# A minibinder for a Burkholderiaceae Fis family transcriptional regulator

Target sequence: MAGTKRKATRPGANRKPRTKSLLLPMSAQSAREMSLAQHLALAACRADSANRHQINELVRSVYMAYFLQRMGYGDLPFECYEHAEAAFENALAVAAKCGRCIISGQDAPVIERLLALHDQQLSEAPMHRVVEAEKQLRQFLTGTGVSPLVRPKSD

Starting binder, 65 residues: MRRFRQVEISADELLRQIRQMYDHGIKNAPPGMRPLIRRYKDAALRRVRRAAKKGDPFSDVFEVV

Co-folded model of the target and the binder:
């Protein structure tokens, strides 16, 4: 589960065999649940019926996709990530000014491509890669605030 | 440069926002999809409630810095 959820802490909370479950992708059911939530969030933002939680879900999903791509999962152009980041920055700025959480029809296609990539990543990437990507996302969101996007040298 | 930061949100406000998203999705979904979307709504709400019961002090919300 790639959410922000914490499991209840019990005596021996680390007894789950991490190496065994971490070598496999998440269950198909978990991947489907995440995919539905992400695609619903985009649909809400396109229908002017979203709140900031939906934008936040999309932001998390795109940065997770970026980190997983850096680990070898997927190959969308870097510019897709730049475009999506700018789109989210604009959407959240507009939401702060007028309360409407909208992703424009011009921005939606690139975000949809990234959600489709992320669907594939969740079906293929071993859980230890997803856990590492989540760590990088948390470091970005709680750190001193440099965009995690690093332009490839050849550009 | 920092683009986004986490902002604290109360569990009650997060639950309200999640309900709003899923309720809109249900209203606009084909009738055959509505039970599935309702199931995922309930699961999302349960996850937040469990986190709130544990006293987790931080809920994920992002804002432009």
């Amino acid at each position: 589960m790639a959410g922000t959820k914490r499991k209840a802490t019990r005596p021996g909370a680390n007894r789950k065999p991490r190496t065994k479950s971490l070598l496999l992708p998440m269950s198909a059911q978990s991947a489907r649940e995440m995919s539905l939530a992400q695609h619903l969030a985009l649909a809400a933002c396109r229908a002017d019926s979203a709140n900031r939680h939906q934008i936040n879900e999309l932001v998390r999903s795109v940065y997770m996709a970026y980190f997983l791509q850096r680990m070898g999962y997927g190959d969308l152009p870097f510019e897709c990530y730049e475009h999506a980041e700018a789109a989210f920055e604009n959407a959240l700025a507009v939401a702060a000014k007028c309360g409407r959480c909208i992703i424009s029809g011009q921005d939606a296609p690139v975000i949809e491509r990234l959600l489709a990539l992320h669907d594939q990543q969740l079906s293929e990437a071993p859980m230890h890669r997803v856990v590492e990507a989540e760590k990088q996302l948390r470091q970005f969101l709680t750190g001193t605030g440099v965009s995690p996007l690093v332009r490839p040298k050849s550009d | 440069m920092r683009r986004f930061r986490q902002v604290e949100i109360s569990a009650d406000e997060l639950l309200r926002q999640i309900r709003q998203m899923y309720d809109h999705g249900i209203k606009n979904a084909p009738p055959g999809m509505r039970p599935l979307i309702r199931r995922y709504k309930d699961a999302a709400l349960r996850r937040v409630r469990r986190a709130a019961k544990k006293g987790d002090p931080f809920s994920d919300v992002f804002e432009v810095v």

The site on the regulator is mostly helical. The binder's first helix lies against target Asn51 and His53, and its second reaches target Glu33 and Leu36. Binder Phe4 and Phe62 meet a largely hydrophobic surface that includes target Val59, Phe140 and Leu141, with charged residues nearby.

All structures and outcomes here are computed, with nothing measured in a laboratory. Each variant is built on the running best, and residues belong to the binder unless marked as the target's.

## Lysine in place of Arg3, leucine in place of Gln6

Loop residue Arg3 grazes target Glu89, while Gln6, on the first strand, rests against target Leu141. The replacements leave an about equally good binder in the prediction and are not kept. Both contacts persist, which may explain the tie.

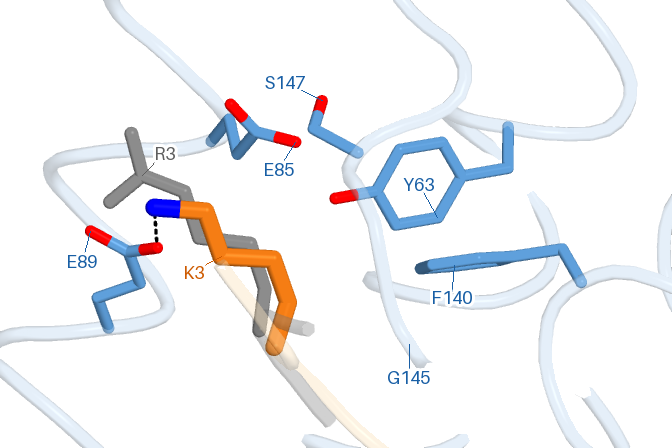
Lysine in place of Arg3 near target Glu89 and Gly145, with the old side chain gray, the new orange and target residues blue. These views use one predicted model apiece and draw its polar contacts as dashes; the description keeps to bonds found in a majority of the models.

## Arginine in place of Ala43, proline in place of Glu63

Ala43, on the second helix, has no steady partner; loop residue Glu63 forms a salt bridge with target Arg52. Predicted association is favored over the running best, and both replacements carry forward. Arg43 bridges to target Glu33, and Pro63 meets target Leu92. Either charge pairing or nonpolar contact could be responsible.

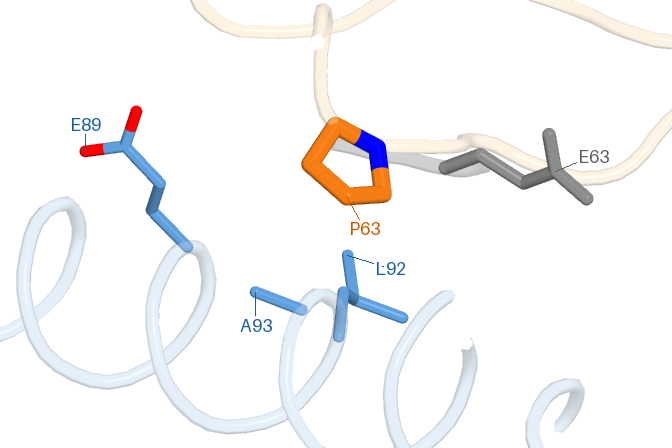
Proline in place of Glu63 near target Leu92, with the old binder overlaid on the new pose.

## Tyrosine in place of Gln6

Gln6 touches target Leu141 and now hydrogen-bonds to the backbone of target Thr142. With this replacement, predicted affinity falls, so glutamine stays. No reliable pose emerges, leaving it a guess that the ring is too bulky where glutamine and leucine fit.

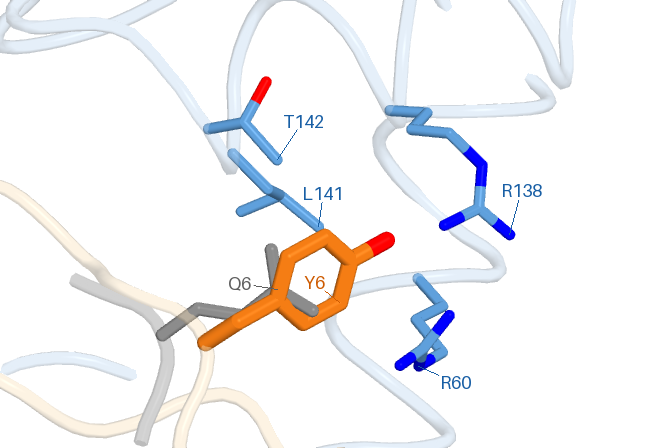
Tyrosine in place of Gln6 near target Leu141 and Thr142.

## Tyrosine in place of Asp60

Asp60, on the second strand, hydrogen-bonds to target Asn56. The variant brings a predicted affinity gain and is kept. Tyr60 lies against target Arg52, His53 and Asn56, suggesting that broad aromatic contact suits this polar patch better than a short acid does.

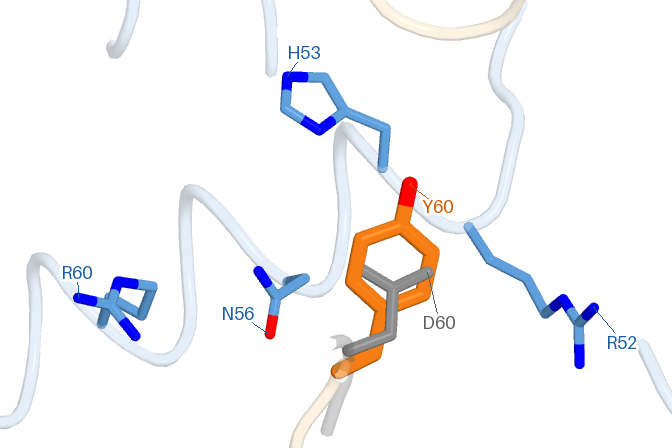
Tyrosine in place of Asp60 near target Arg52, His53 and Asn56.

## Serine in place of Arg2, glutamine in place of His24, lysine in place of Tyr40

Arg2 pairs with target Glu85 and Glu89. On the helices, His24 hydrogen-bonds to target Ser49, and Tyr40 covers target Glu33 and Leu36. Together the replacements strongly disfavor predicted binding and are dropped. The binder cannot be placed reliably, perhaps because separate anchors are disturbed at once.

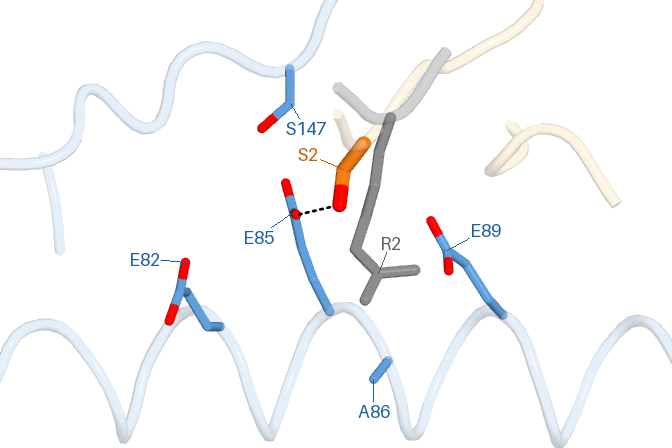
Serine in place of Arg2 near target Glu85 and Glu89.

## Lysine in place of Arg39, tyrosine in place of Phe62

Helical Arg39 makes no lasting contact; strand residue Phe62 touches target Arg52, Ile55, Asn56 and Leu92. This variant is predicted to bind about as strongly as the running best, which stands. Lys39 brushes target Gln29, and Tyr62 retains only target Arg52, so the ring's other contacts may be dispensable.

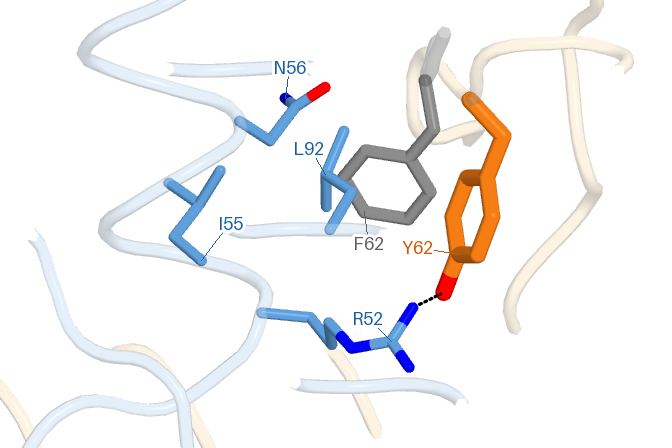
Tyrosine in place of Phe62 near target Arg52, Ile55 and Leu92.

## Lysine in place of Arg3, aspartate in place of Gln17, glutamate in place of Ser59, isoleucine in place of Val61

Arg3 skims target Gly145, and helical Gln17 engages target Asn51 and His53. On the second strand, Ser59 has no steady partner, while Val61 meets target Asn56, Phe140 and Leu141. The replacements leave a far stronger predicted binder, and all carry forward.

The pose shifts. Lys3 forms a salt bridge with target Glu89, Asp17 holds target Asn51, and the Glu59 backbone hydrogen-bonds to target Arg60. Ile61 keeps the backbone bond to target Asn56 and reaches target Val59 and Arg60. A better-seated strand and loop may explain the gain, but no replacement is isolated.

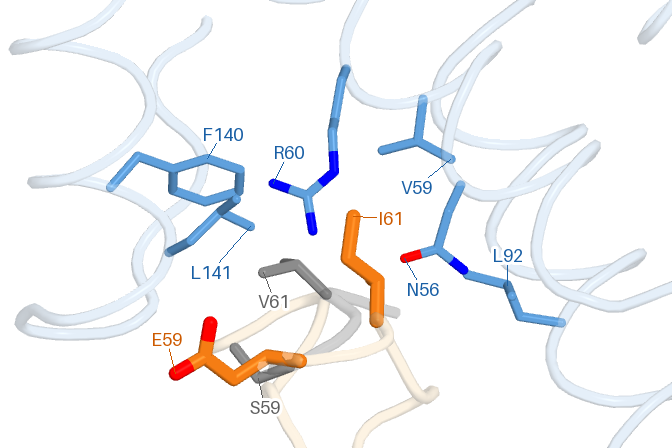
Isoleucine in place of Val61 and glutamate in place of Ser59 near target Asn56, Val59 and Arg60.

## Glutamate in place of Leu36, aspartate in place of Val65

Neither Leu36, on the second helix, nor terminal Val65 contacts the target steadily. Modelled association is favored over the running best, and both replacements stay. Glu36 forms a salt bridge with target Arg32, a plausible contribution, although an effect of the still unpartnered Asp65 cannot be excluded.

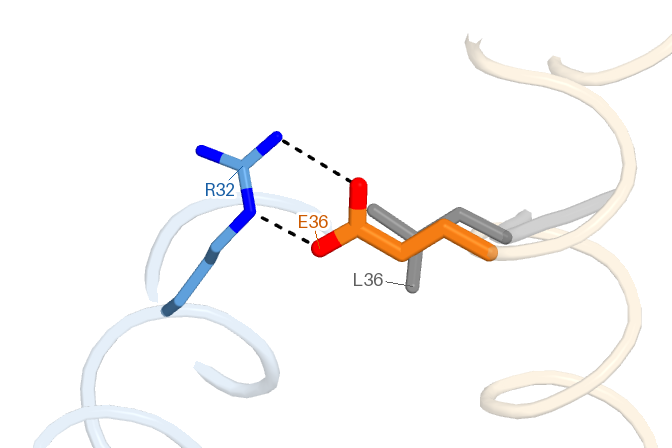
Glutamate in place of Leu36 near target Arg32.

## Leucine in place of Asp17, glycine in place of Glu36

Asp17 bonds through its backbone to target Asn51, and Glu36 pairs with target Arg32. With these replacements, computed affinity falls sharply, and neither is kept. No dependable pose results. Glycine cannot form the salt bridge and may loosen the helix, while leucine may suit its polar surroundings poorly.

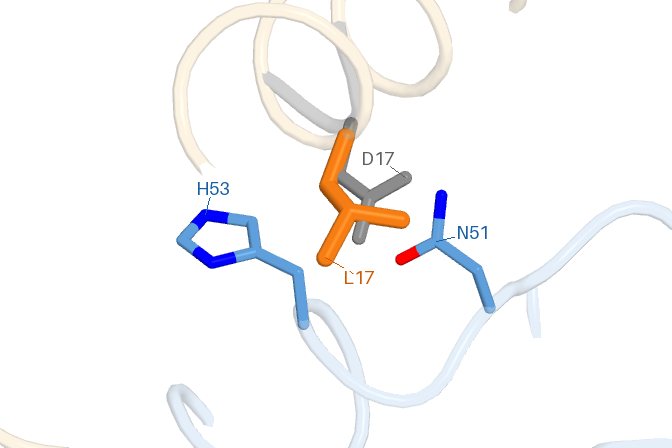
Leucine in place of Asp17 near target Asn51 and His53.

## Serine in place of Arg2, threonine in place of Lys3

Arg2 hydrogen-bonds to the backbone of target Gly143; Lys3 bridges to target Glu89 and pairs backbones with target Gly145. The variant brings a large predicted affinity loss and is discarded. Ser2 hydrogen-bonds to target Glu89, but Thr3 only grazes the target's loop. Short, neutral side chains probably cannot replace long, positive ones beside this acidic patch.

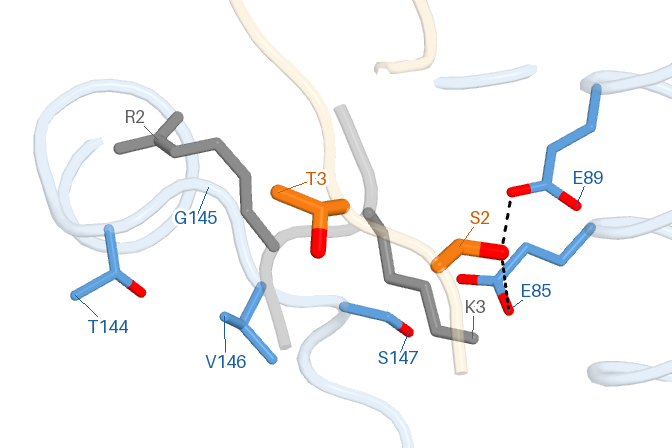
Serine in place of Arg2 and threonine in place of Lys3 near target Glu89 and Gly145, with the old binder overlaid on the new pose.

## Tryptophan in place of Glu36

Glu36 holds its salt bridge to target Arg32. The replacement disfavors predicted binding, so glutamate remains. Trp36 finds no steady partner, suggesting that charge matters more than bulk here.

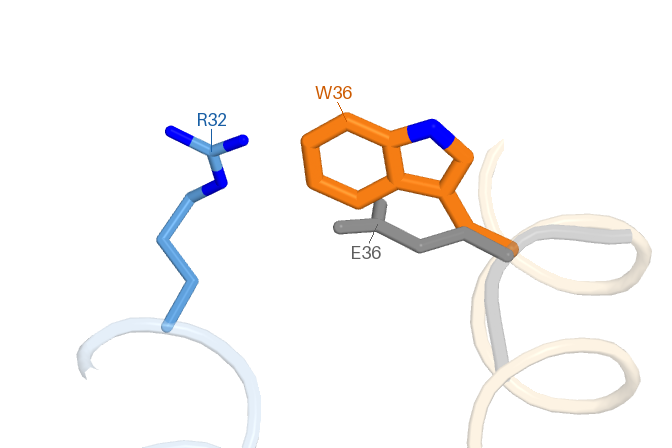
Tryptophan in place of Glu36 near target Arg32.

## Leucine in place of Ile61, valine in place of Phe62, aspartate in place of Pro63

Ile61 touches target Asn56, Val59, Arg60 and Leu141; Phe62 meets target Arg52; Pro63 rests on target Leu92, Ala93 and Ala96. This variant is expected to bind less strongly than the running best and is dropped. Leu61 loses target Arg60, and Asp63 loses target Ala96, so a looser fit may be the cause.

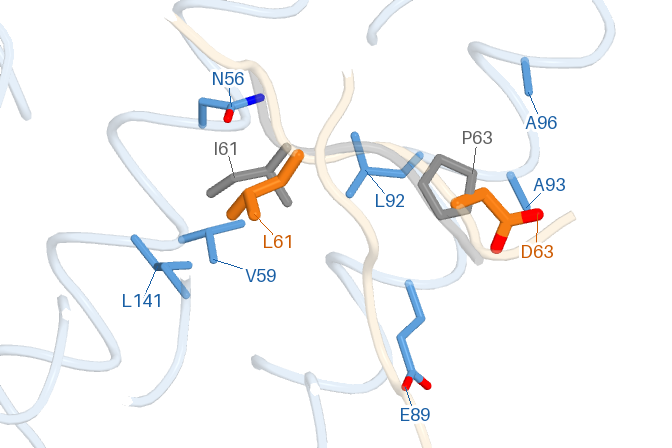
Leucine in place of Ile61 and aspartate in place of Pro63 near target Val59, Leu92 and Ala96.

## Proline in place of Met1, leucine in place of Gln6, tryptophan in place of His24

Met1 brushes the loop around target Val146, Gln6 touches target Leu141, and His24 meets target Ala44 and Ser49. The replacements leave a stronger predicted binder, and all are kept. Pro1 and Leu6 preserve the old contacts. Trp24 retains a hydrogen bond to target Ser49 and adds target Ala43. Its larger ring may help, but the credit cannot be divided.

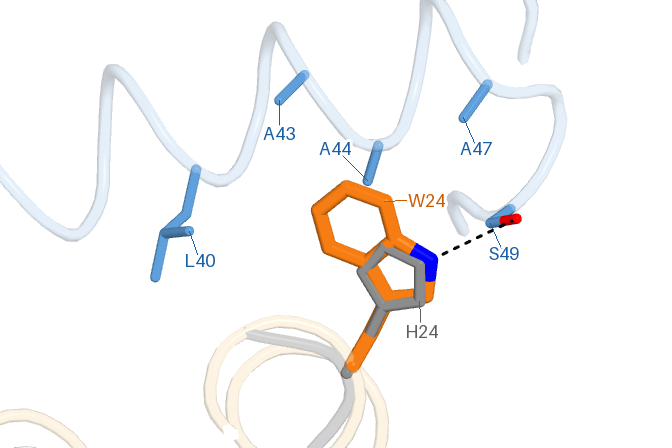
Tryptophan in place of His24 near target Ala43, Ala44 and Ser49.

## Glutamine in place of Leu14, tyrosine in place of Met21

Both first-helix residues touch target His53, and Met21 also meets target Gln54. Predicted association is on par with the running best, which stands. Gln14 hydrogen-bonds to target His53, and Tyr21 to the backbone of target Ala37. These bonds may merely repay the cost of removing water from polar groups.

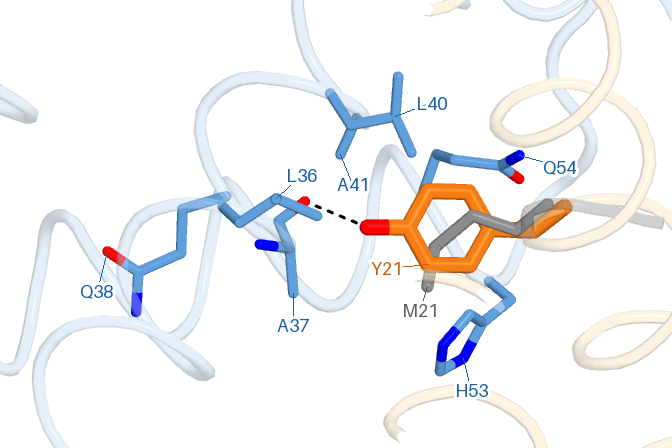
Tyrosine in place of Met21 near target Ala37, His53 and Gln54.

## Arginine in place of Tyr40, tyrosine in place of Phe62

Tyr40 covers target Glu33 and Leu36, and Phe62 lies against target Arg52. With these replacements, modelled affinity falls, and neither stays. Both new residues make hydrogen bonds, but Arg40 loses target Leu36, and salt bridges from Glu36 to target Arg32 and from Arg47 to target Glu33 disappear. Since Tyr62 is tolerated earlier, an unsettled second helix seems the likelier cause.

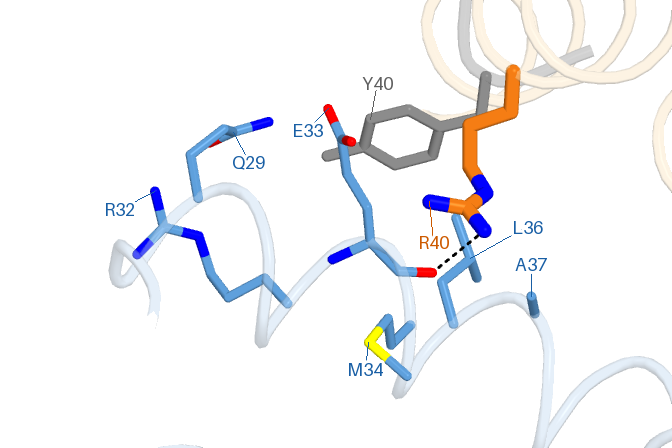
Arginine in place of Tyr40 near target Arg32, Glu33 and Leu36.

## Alanine in place of Pro1, serine in place of Phe58

Pro1 skims the target's loop, while Phe58, just before the second strand, has no steady contact. The variant brings a predicted affinity loss and is set aside. Ala1 grazes target Val146, Ser58 stays unpartnered, and the pose shifts, costing Glu59 and Tyr60 contacts. The replaced residues' own contacts do not explain the result.

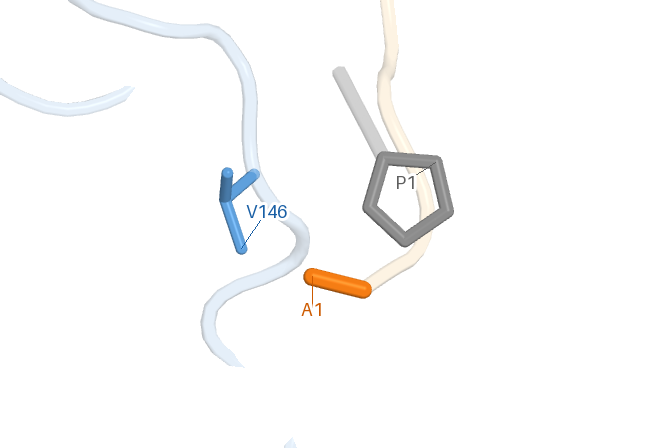
Alanine in place of Pro1 near target Val146.

## Asparagine in place of Trp24, glutamate in place of Pro63

Trp24 meets target Ala43, Ala44 and Ser49; Pro63 meets target Leu92, Ala93 and Ala96. The pair has a roughly neutral influence on predicted binding and is not adopted. Asn24 only brushes target Ser49, while Glu63 still reaches target Leu92 and Ala96. Neither original side chain appears essential.

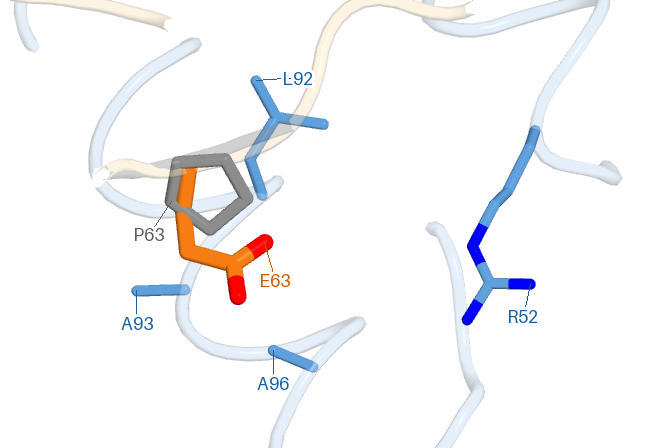
Glutamate in place of Pro63 near target Leu92 and Ala96.

## Asparagine in place of Trp24, arginine in place of Tyr40, glutamine in place of Phe58, methionine in place of Pro63

Trp24 sits by target Ser49, Tyr40 by target Glu33 and Leu36, and Pro63 by target Leu92; Phe58 lacks a steady partner. This variant is predicted to bind far less strongly than the running best and is discarded. In a shifted pose, Arg40 touches target Leu36 and Met63 touches target Glu89 and Leu92, but the Glu36 salt bridge breaks. Positions 40 and 58 also change in earlier losses, making both suspects.

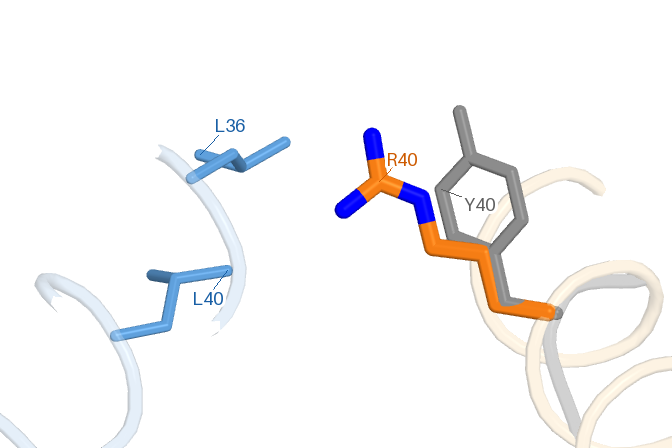
Arginine in place of Tyr40 near target Leu36 and Leu40, with the old binder overlaid on the new pose.

## The overall best design

The best design is the variant that introduces Pro1, Leu6 and Trp24, and it is predicted to bind far more strongly than the start. It inherits Lys3, Asp17, Glu36, Arg43, Glu59, Tyr60, Ile61, Pro63 and Asp65.

Final sequence: PRKFRLVEISADELLRDIRQMYDWGIKNAPPGMRPEIRRYKDRALRRVRRAAKKGDPFEYIFPVD

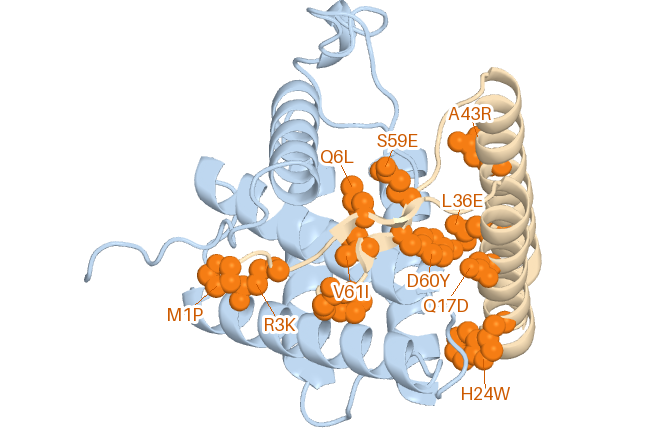
The final complex, with the target pale blue, the binder pale orange and side chains that differ from the start as orange spheres.

## What this target wants from a binder

The predictions favor complementary charge: long basic residues at binder positions 2 and 3 near target Glu85, Glu89 and the Gly145 loop, an acid at 36 facing target Arg32, and arginines at 43 and 47 facing target Glu33.

They also favor a closely fitted second strand, with tyrosine at 60 and isoleucine at 61 around target Asn56. Binder Phe4 and Tyr40 supply aromatic contact, while Asp17 and Gln20 hold target Asn51. Binder positions 14, 21, 24, 62 and 63 tolerate some variation.

The predictions argue against tyrosine at 6, losing the acid at 36, short neutral residues at 2 and 3, a basic residue at 40, and possibly a polar one at 58. Only the preferences at 6, 36 and 60 rest on single replacements; the others are inferred from combinations and modelled contacts.